Predicted effects of edits to a nanobody against a GNAT family acetyltransferase

A phenylalanine, set between a proline and a cysteine in a loop, marks the binding site on the target, a GNAT family acetyltransferase from Eubacteriales. Basic strand residues and a helical proline-leucine patch also contribute to the site. All structures and binding effects described here are computed, and none is measured.

Target: MNNRKSFYDVSSFYNKKAILKCSFKGMRYQVQGVSKEDDEKVLQADVWPEPFCYEKTPLDFHTVKEFEYSEDGLDKVYGWICEQYEARKDEWDFALKNPLDKAKQMGLM

Starting nanobody: QVQLQESGGGLVQAGGSLRLSCAVSGIIFSDLNFYWYRQAPGKQRELVAIILTDDKTDYADSAKGRFTISRDNTKNTVYLQMDNLKPEDTAVYYCNADNLDHSYWGQGTQVTVSS

The predicted pose of the binder on its target:
Amino acid sequence: MNNRKSFYDVSSFYNKKAILKCSFKGMRYQVQGVSKEDDEKVLQADVWPEPFCYEKTPLDFHTVKEFEYSEDGLDKVYGWICEQYEARKDEWDFALKNPLDKAKQMGLM
Amino acid sequence: QVQLQESGGGLVQAGGSLRLSCAVSGIIFSDLNFYWYRQAPGKQRELVAIILTDDKTDYADSAKGRFTISRDNTKNTVYLQMDNLKPEDTAVYYCNADNLDHSYWGQGTQVTVSS
């Protein structure tokens, strides 16, 4: 996995409405701040397989989790994304090595 | 503005060859995965060929052994070499490019293969 520093921090990155977007060995991920009702904010983490972009990948292939909008919550985002990579490594490796077969699984042929 | 511009389509006799080009501007070329799709009249659009950022390629069964996708990072251009063309290859061919967020499409180029 990429290191924790590559996720930046809330005060200088996510507060500026920036979105972290990256790929790592068949897994793609995105982290952003999301405003909820009642002025509540969360950090939303989303992982999905290669080879397609966020908007082209069907929702069933996205795994989304919300975390506290804080530096502590961002540390938990990092831990969770690392866990998603390790726990599902065979899925990411398949997507990396077999992009057209992955497209068939997604119904994008 | 991101632009994908296809060229190289036309009329060709069966057994012939064409090379399609897709010139890309307004975005970092090396960050993109590229796809060639085609759509025949009255049919669904189908994925024909894939080239990833690391130059790994993959092909639909209908294209294997006859079509070759490639790219030139110095010219910001993707190619589809189409050999041994058949009438069933007649379609509009679309260049498609993805980064992490978005998918970008060209307007297409017509390929017509006469018997």

Numbering is sequential along each chain and follows no antibody scheme. At the start, binder CDR1 meets target P51 and F52, CDR2 covers target L96 to L100, and CDR3 reaches target K21, C22, R28 and C53 to K56. Edits always refer to the binder. Each design is made from, and compared with, the best so far, called the baseline.

1. With N33D/D98Q/D101S in place, predicted binding is far stronger than for the starting baseline. In CDR1, D33 trades a hydrogen bond to the target P51 backbone for a salt bridge with R28. In CDR3, Q98 gives up a salt bridge with target K56 but packs against F52 as well as C53, whose backbone it hydrogen-bonds. S101 replaces a salt bridge to target K21 with a hydrogen bond. Elsewhere, binder K56 gains a salt bridge with target E50, and binder Y37 loses its bond to target K56. Better placement of charge may explain the gain, though no edit is isolated. All three are carried forward.

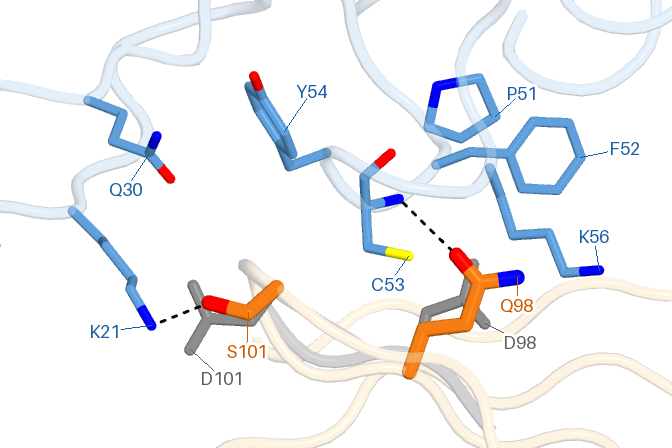
D101S and D98Q near target K21, F52, C53 and K56, with old side chains gray, new ones orange and target residues blue. Throughout, dashed lines are the polar contacts of just the one model drawn; the description keeps to bonds found in a majority of the models.

2. Binding with D33Q/K56D/S101G is predicted to worsen sharply, and no reliable pose emerges. The edits remove the charge paired with target R28, put an acid where lysine paired with target E50, and delete the side chain touching target K21. The charge changes are plausible causes.

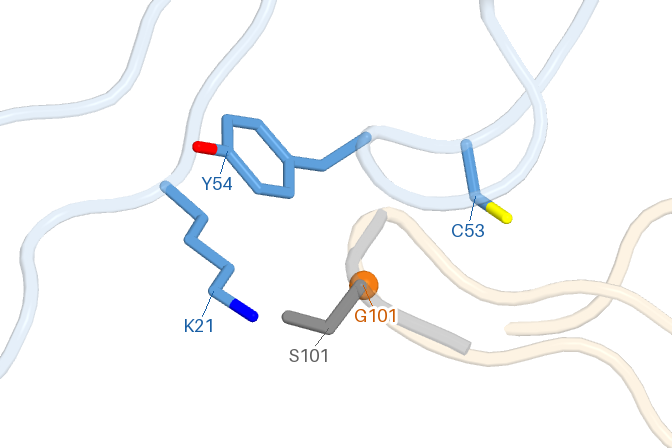
S101G near target K21, C53 and Y54.

3. Within the binder, the N99G/S103P change greatly decreases predicted affinity, leaving the pose uncertain. N99 only grazes target C53, but the S103 backbone hydrogen-bonds to target E55. Proline lacks an amide hydrogen and restricts the backbone, while glycine loosens it, so CDR3 may lose its shape.

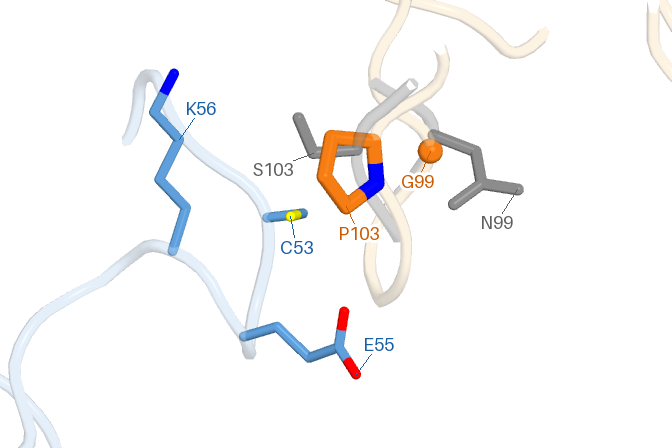
S103P and N99G near target C53, E55 and K56.

4. I50R/K56W/N99A is predicted to be highly unfavorable, with no dependable placement on the target. In the baseline, I50 rests against target P99 and L100, a nonpolar patch that probably suits arginine poorly. Tryptophan at binder 56 also forfeits the salt bridge with target E50, while A99 alters only a marginal contact.

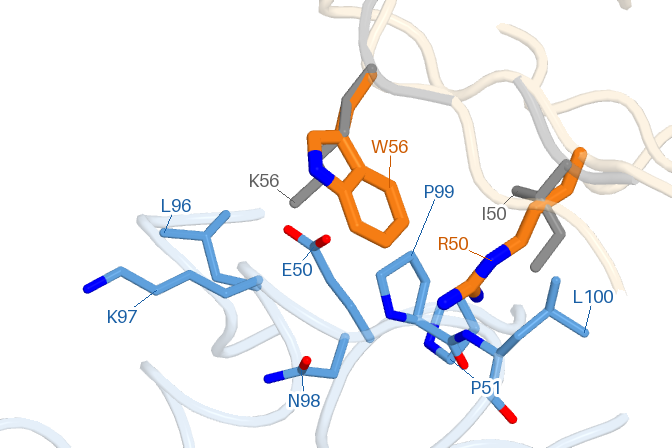
I50R and K56W, overlaid on the baseline pose, near target E50, L96, P99 and L100.

5. Against the target, the Y35N/K56G/L100Y variant is predicted to perform far worse than the baseline, and its pose is unresolved. Binder Y35 normally packs against target F52 and hydrogen-bonds to the P51 backbone, a reach asparagine is unlikely to match. Glycine removes the side chain that meets target E50, and tyrosine enlarges the leucine lodged against target K21, C22 and R28.

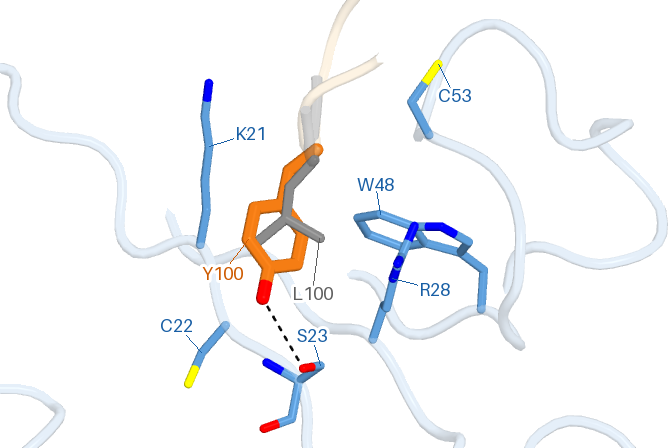
L100Y near target K21, C22, R28 and W48.

6. With Y35A/D58E/S103L in place, predicted binding is much weaker, and the complex cannot be modelled reliably. Alanine removes the ring that meets target F52. Glutamate lengthens the CDR2 side chain bonded to the target L100 backbone, and leucine adds bulk beside target E55 and K56. Any of these could contribute.

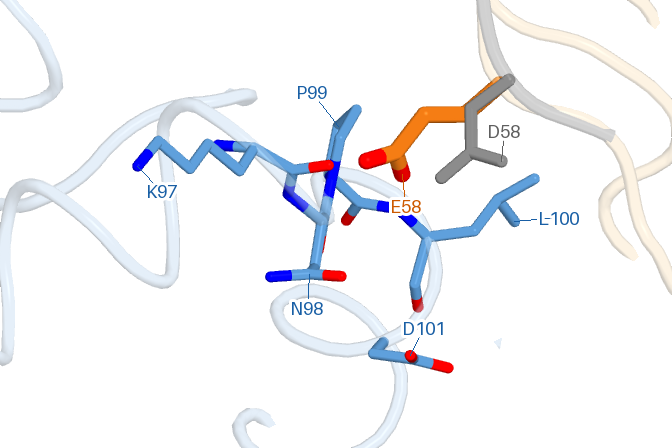
D58E, overlaid on the baseline pose, near target P99 and L100.

7. Binding with D54S/D58F is predicted to improve. Binder position 54 has no stable target contact before or after. F58 packs against target P99, giving up the aspartate's contacts with target L100, and binder K56 lets go of target E50 and L96. An aromatic ring suits a proline surface, but the gain could also reflect the removal of negative charge from CDR2. Both edits enter the baseline.

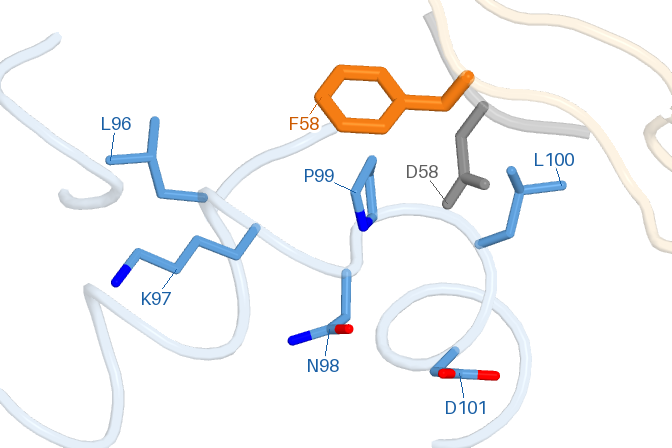
D58F near target P99 and L100.

8. Within the binder, the F58L/L100N/S103G change sharply lowers predicted affinity, and no credible pose is found. Leucine replaces the ring on target P99, and glycine may loosen the backbone that bonds to target E55. Asparagine puts a polar group where binder L100 packs against target K21, C22 and R28, probably a poor substitute.

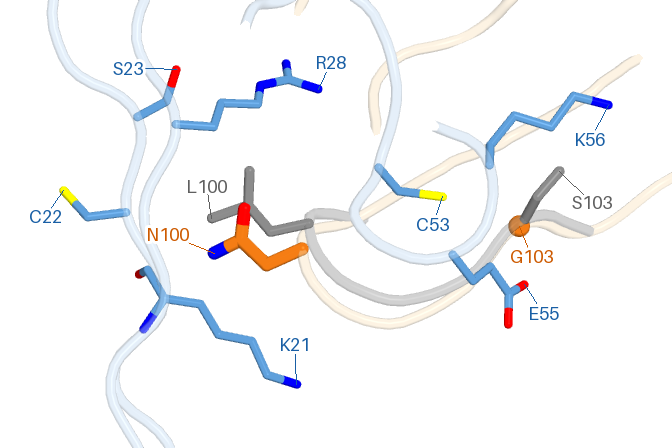
L100N and S103G, overlaid on the baseline pose, near target K21, C22, R28 and E55.

9. For D33G/Y35S/F58W, the prediction is strongly unfavorable, with the binder's position undetermined. CDR1 loses both the acid paired with target R28 and the ring against target F52. These losses could suffice, so little can be inferred about tryptophan beside target P99.

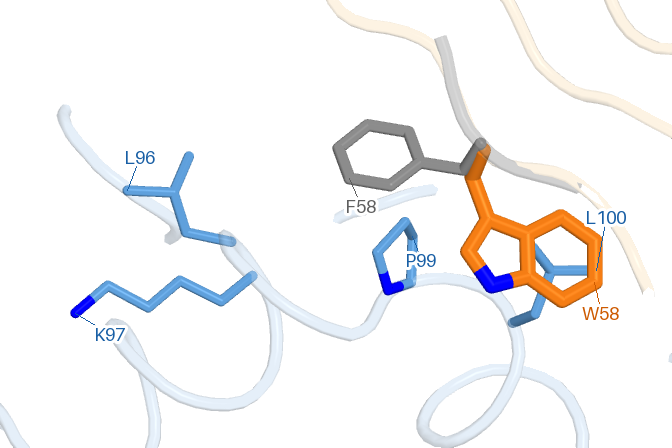
F58W, overlaid on the baseline pose, near target K97, P99 and L100.

10. Against the target, the F58V/L100Y/S101T variant is predicted to fall far below the baseline and yields no trustworthy pose. Valine offers less surface to target P99, while the CDR3 edits enlarge adjacent side chains that both touch target K21. Crowding there is one possible explanation.

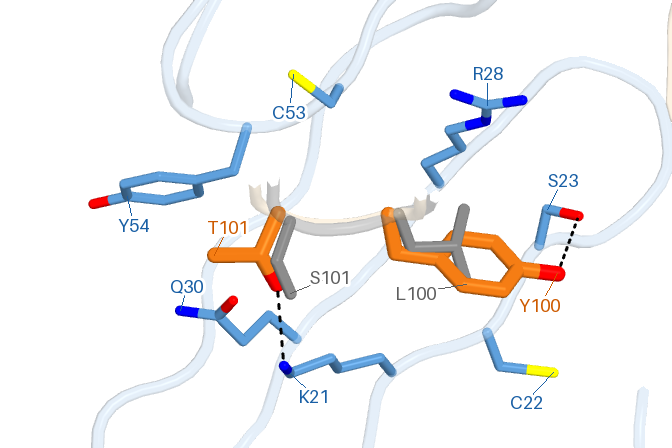
L100Y and S101T near target K21, C22, R28 and Y54.

11. With N99S/L100Y/S103D in place, predicted binding is far weaker than for the baseline. Binder Y100 keeps the leucine's contacts, reaches target W48 and hydrogen-bonds to the target C22 and Y29 backbones. S99 still only brushes target C53. D103 forms a salt bridge with target K56, but loses the backbone bond to target E55 and sits close to that like charge. Repulsion may contribute, and the added contacts evidently do not ensure a gain.

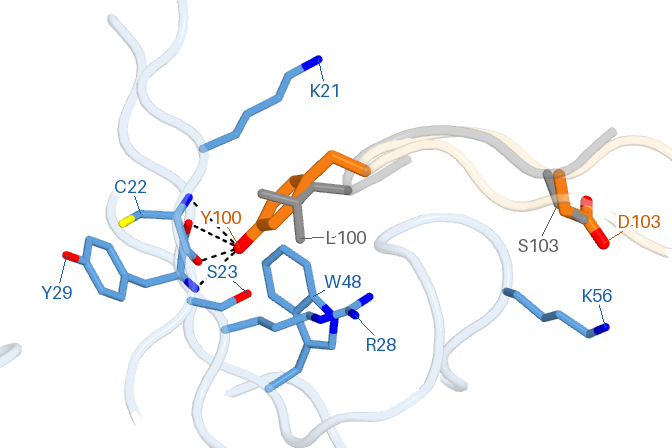
L100Y and S103D near target C22, Y29, W48 and K56.

12. Binding with Y35V/Q98V/L100Y is predicted to worsen greatly, and no pose is well supported. Binder Y35 and Q98 both pack against target F52 and hydrogen-bond to the neighboring backbone. Valine is shorter and has no polar group, so that loop probably loses much of its support, in addition to any cost of binder Y100.

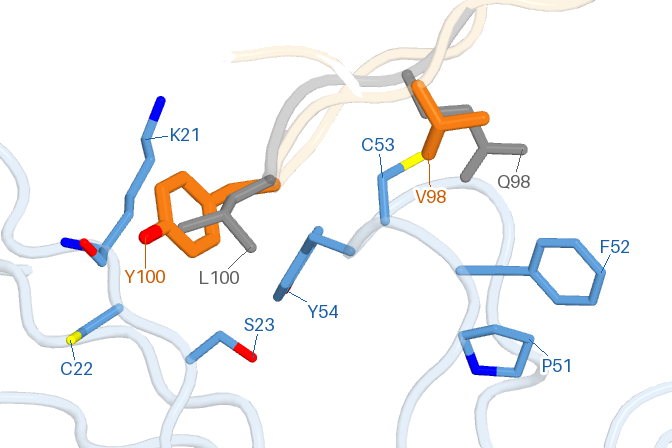
L100Y and Q98V, overlaid on the baseline pose, near target K21, C22, F52 and C53.

13. Within the binder, the Y35W/L52I/F58L change greatly reduces predicted affinity, without a reliable pose. Tryptophan is aromatic but bulkier than tyrosine and lacks its hydroxyl, which may matter beside target P51 and F52. The other edits alter a glancing contact with target E50 and the packing on target P99.

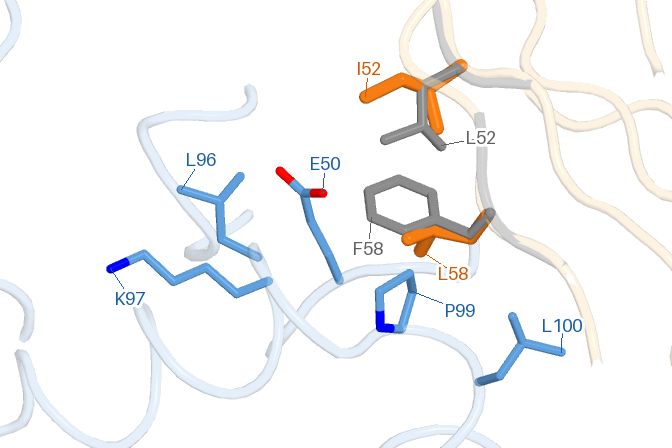
F58L and L52I, overlaid on the baseline pose, near target E50 and P99.

14. Q98W/S103M is computed to be highly unfavorable, and the binding arrangement is uncertain. Tryptophan replaces the glutamine that fits against target F52 and bonds to the C53 backbone, and methionine enlarges the residue beside target E55. CDR3 may lack room for this bulk.

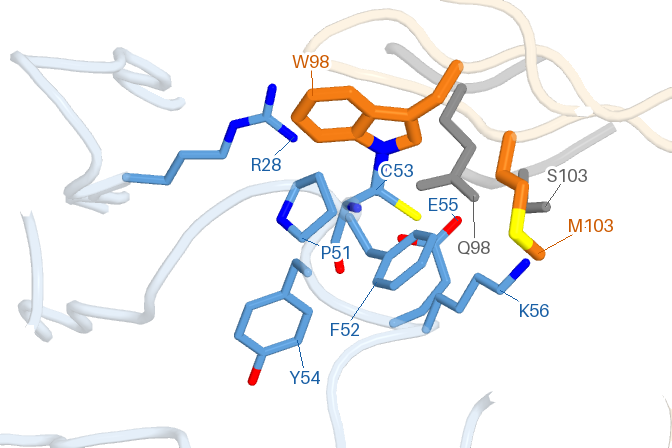
Q98W and S103M near target F52, C53, E55 and K56.

15. Against the target, the K56V/H102L variant is predicted to perform worse than the baseline. Neither lysine nor valine at binder 56 holds a persistent contact here. L102 still packs against target E55 but cannot make the histidine's hydrogen bond. That is the visible loss, although an indirect effect of V56 is possible.

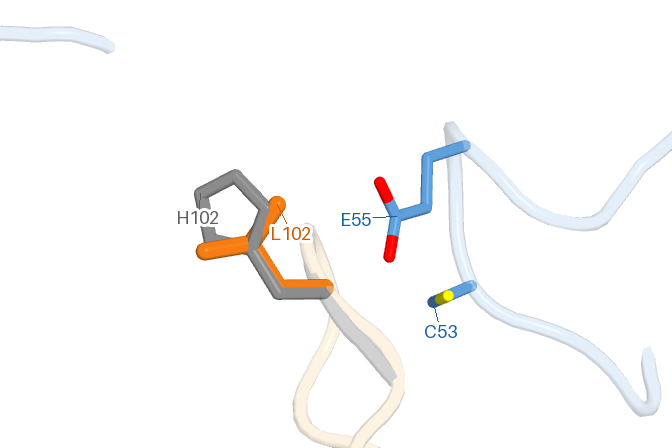
H102L near target C53 and E55.

16. With Y35I/Y59F/S103Y in place, predicted binding is weaker. I35 keeps the packing on target F52 but loses the bond to the P51 backbone, which binder Q98 now makes. Y103 retains the backbone bond to target E55 and adds packing on target C53, E55 and K56. Binder position 59 remains marginal to target L100. The new contacts may not compensate for losing Y35.

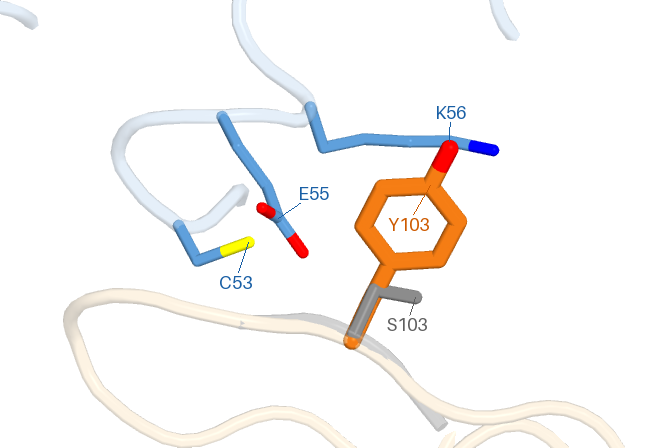
S103Y near target C53, E55 and K56.

17. Binding with D55G/N99D/S101G is predicted to improve. Binder position 55 stays without a lasting target contact, and D99 only skims target C53. G101 gives up the serine's contacts with target K21 but keeps the backbone pairing with target E55. The contacts do not explain the gain. All three edits are carried forward, including S101G, which design 2 also contained.

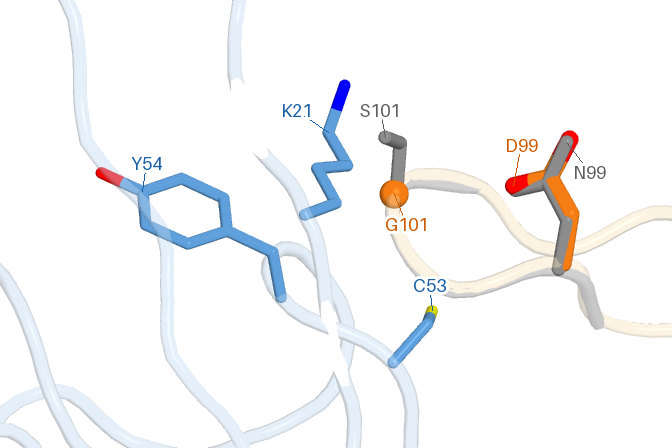
S101G and N99D near target K21, C53 and Y54.

18. Within the binder, the Y59A/L100Y change greatly decreases predicted affinity. Y100 retains the packing on target K21, C22 and R28 and the backbone pairing with Y54, while A59 remains peripheral and framework L47 gains contact with target F52. These contacts leave the loss unexplained. Every design containing L100Y fares poorly, suggesting a preference for leucine, but the edit is never tested alone.

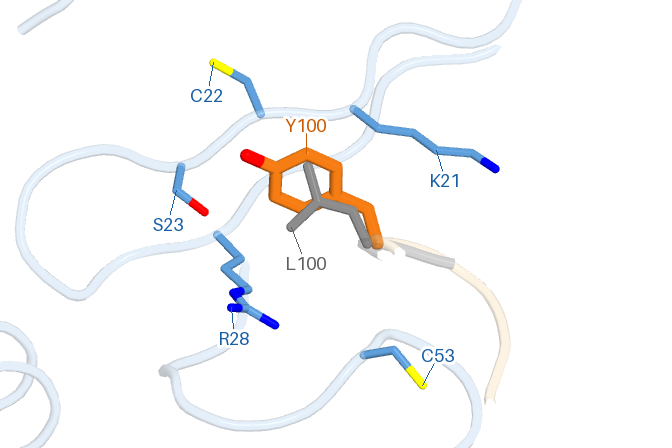
L100Y near target K21, C22, S23 and R28.

19. F34L/F58D/H102L has essentially no net predicted effect. Binder position 34 makes no consistent target contact. D58 keeps the baseline's packing on target P99 and L100 and restores the bond to the latter's backbone. Binder K56 engages target K97 and P99, while binder I50 leaves P99. L102 packs against target E55, as the histidine does, which in this baseline makes no hydrogen bond. The edits are not retained.

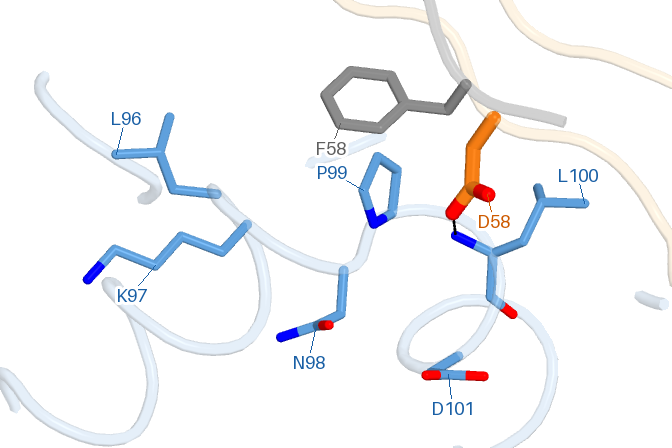
F58D near target K97, P99 and L100.

The best design is design 17, which combines the edits of designs 1, 7 and 17. It differs from the start by N33D/D54S/D55G/D58F/D98Q/N99D/D101G, has a confidently modelled interface and is predicted to bind far better.

Final nanobody: QVQLQESGGGLVQAGGSLRLSCAVSGIIFSDLDFYWYRQAPGKQRELVAIILTSGKTFYADSAKGRFTISRDNTKNTVYLQMDNLKPEDTAVYYCNAQDLGHSYWGQGTQVTVSS

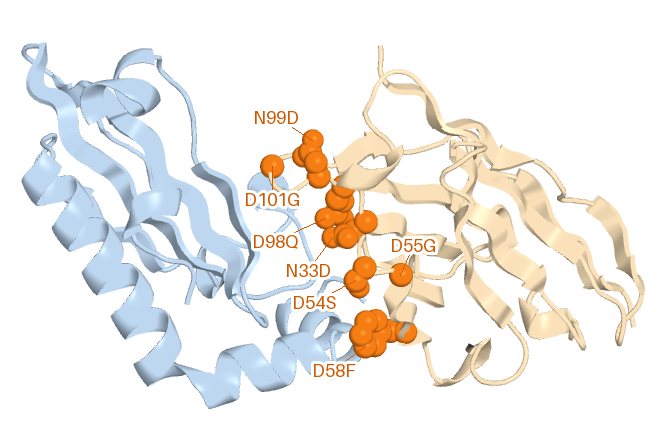
The final complex, with the target pale blue, the binder pale orange and side chains that differ from the start as orange spheres.

The predictions favor a binder that holds the target P51 to C53 loop with tyrosine at 35 and glutamine at 98, each combining packing with a hydrogen bond to the target backbone. They favor aspartate at binder 33 opposite target R28, and leucine at binder 100 against target K21, C22 and R28. The backbone of binder 100 to 103 should stay paired with target Y54 and E55, with a small residue at 101 and serine at 103. Binder L47 and I50 supply nonpolar cover for the target patch formed by P99, L100 and M109. Phenylalanine fits beside them at binder 58, though aspartate there and leucine at 102 are tolerated in one combination.

Because edits always come in groups, the cautions apply to positions only by inference. The predictions disfavor replacing binder Y35, L100 or S103, placing arginine against the nonpolar patch, bringing an acid close to target E55, and adding bulk to CDR3 merely to make more contacts.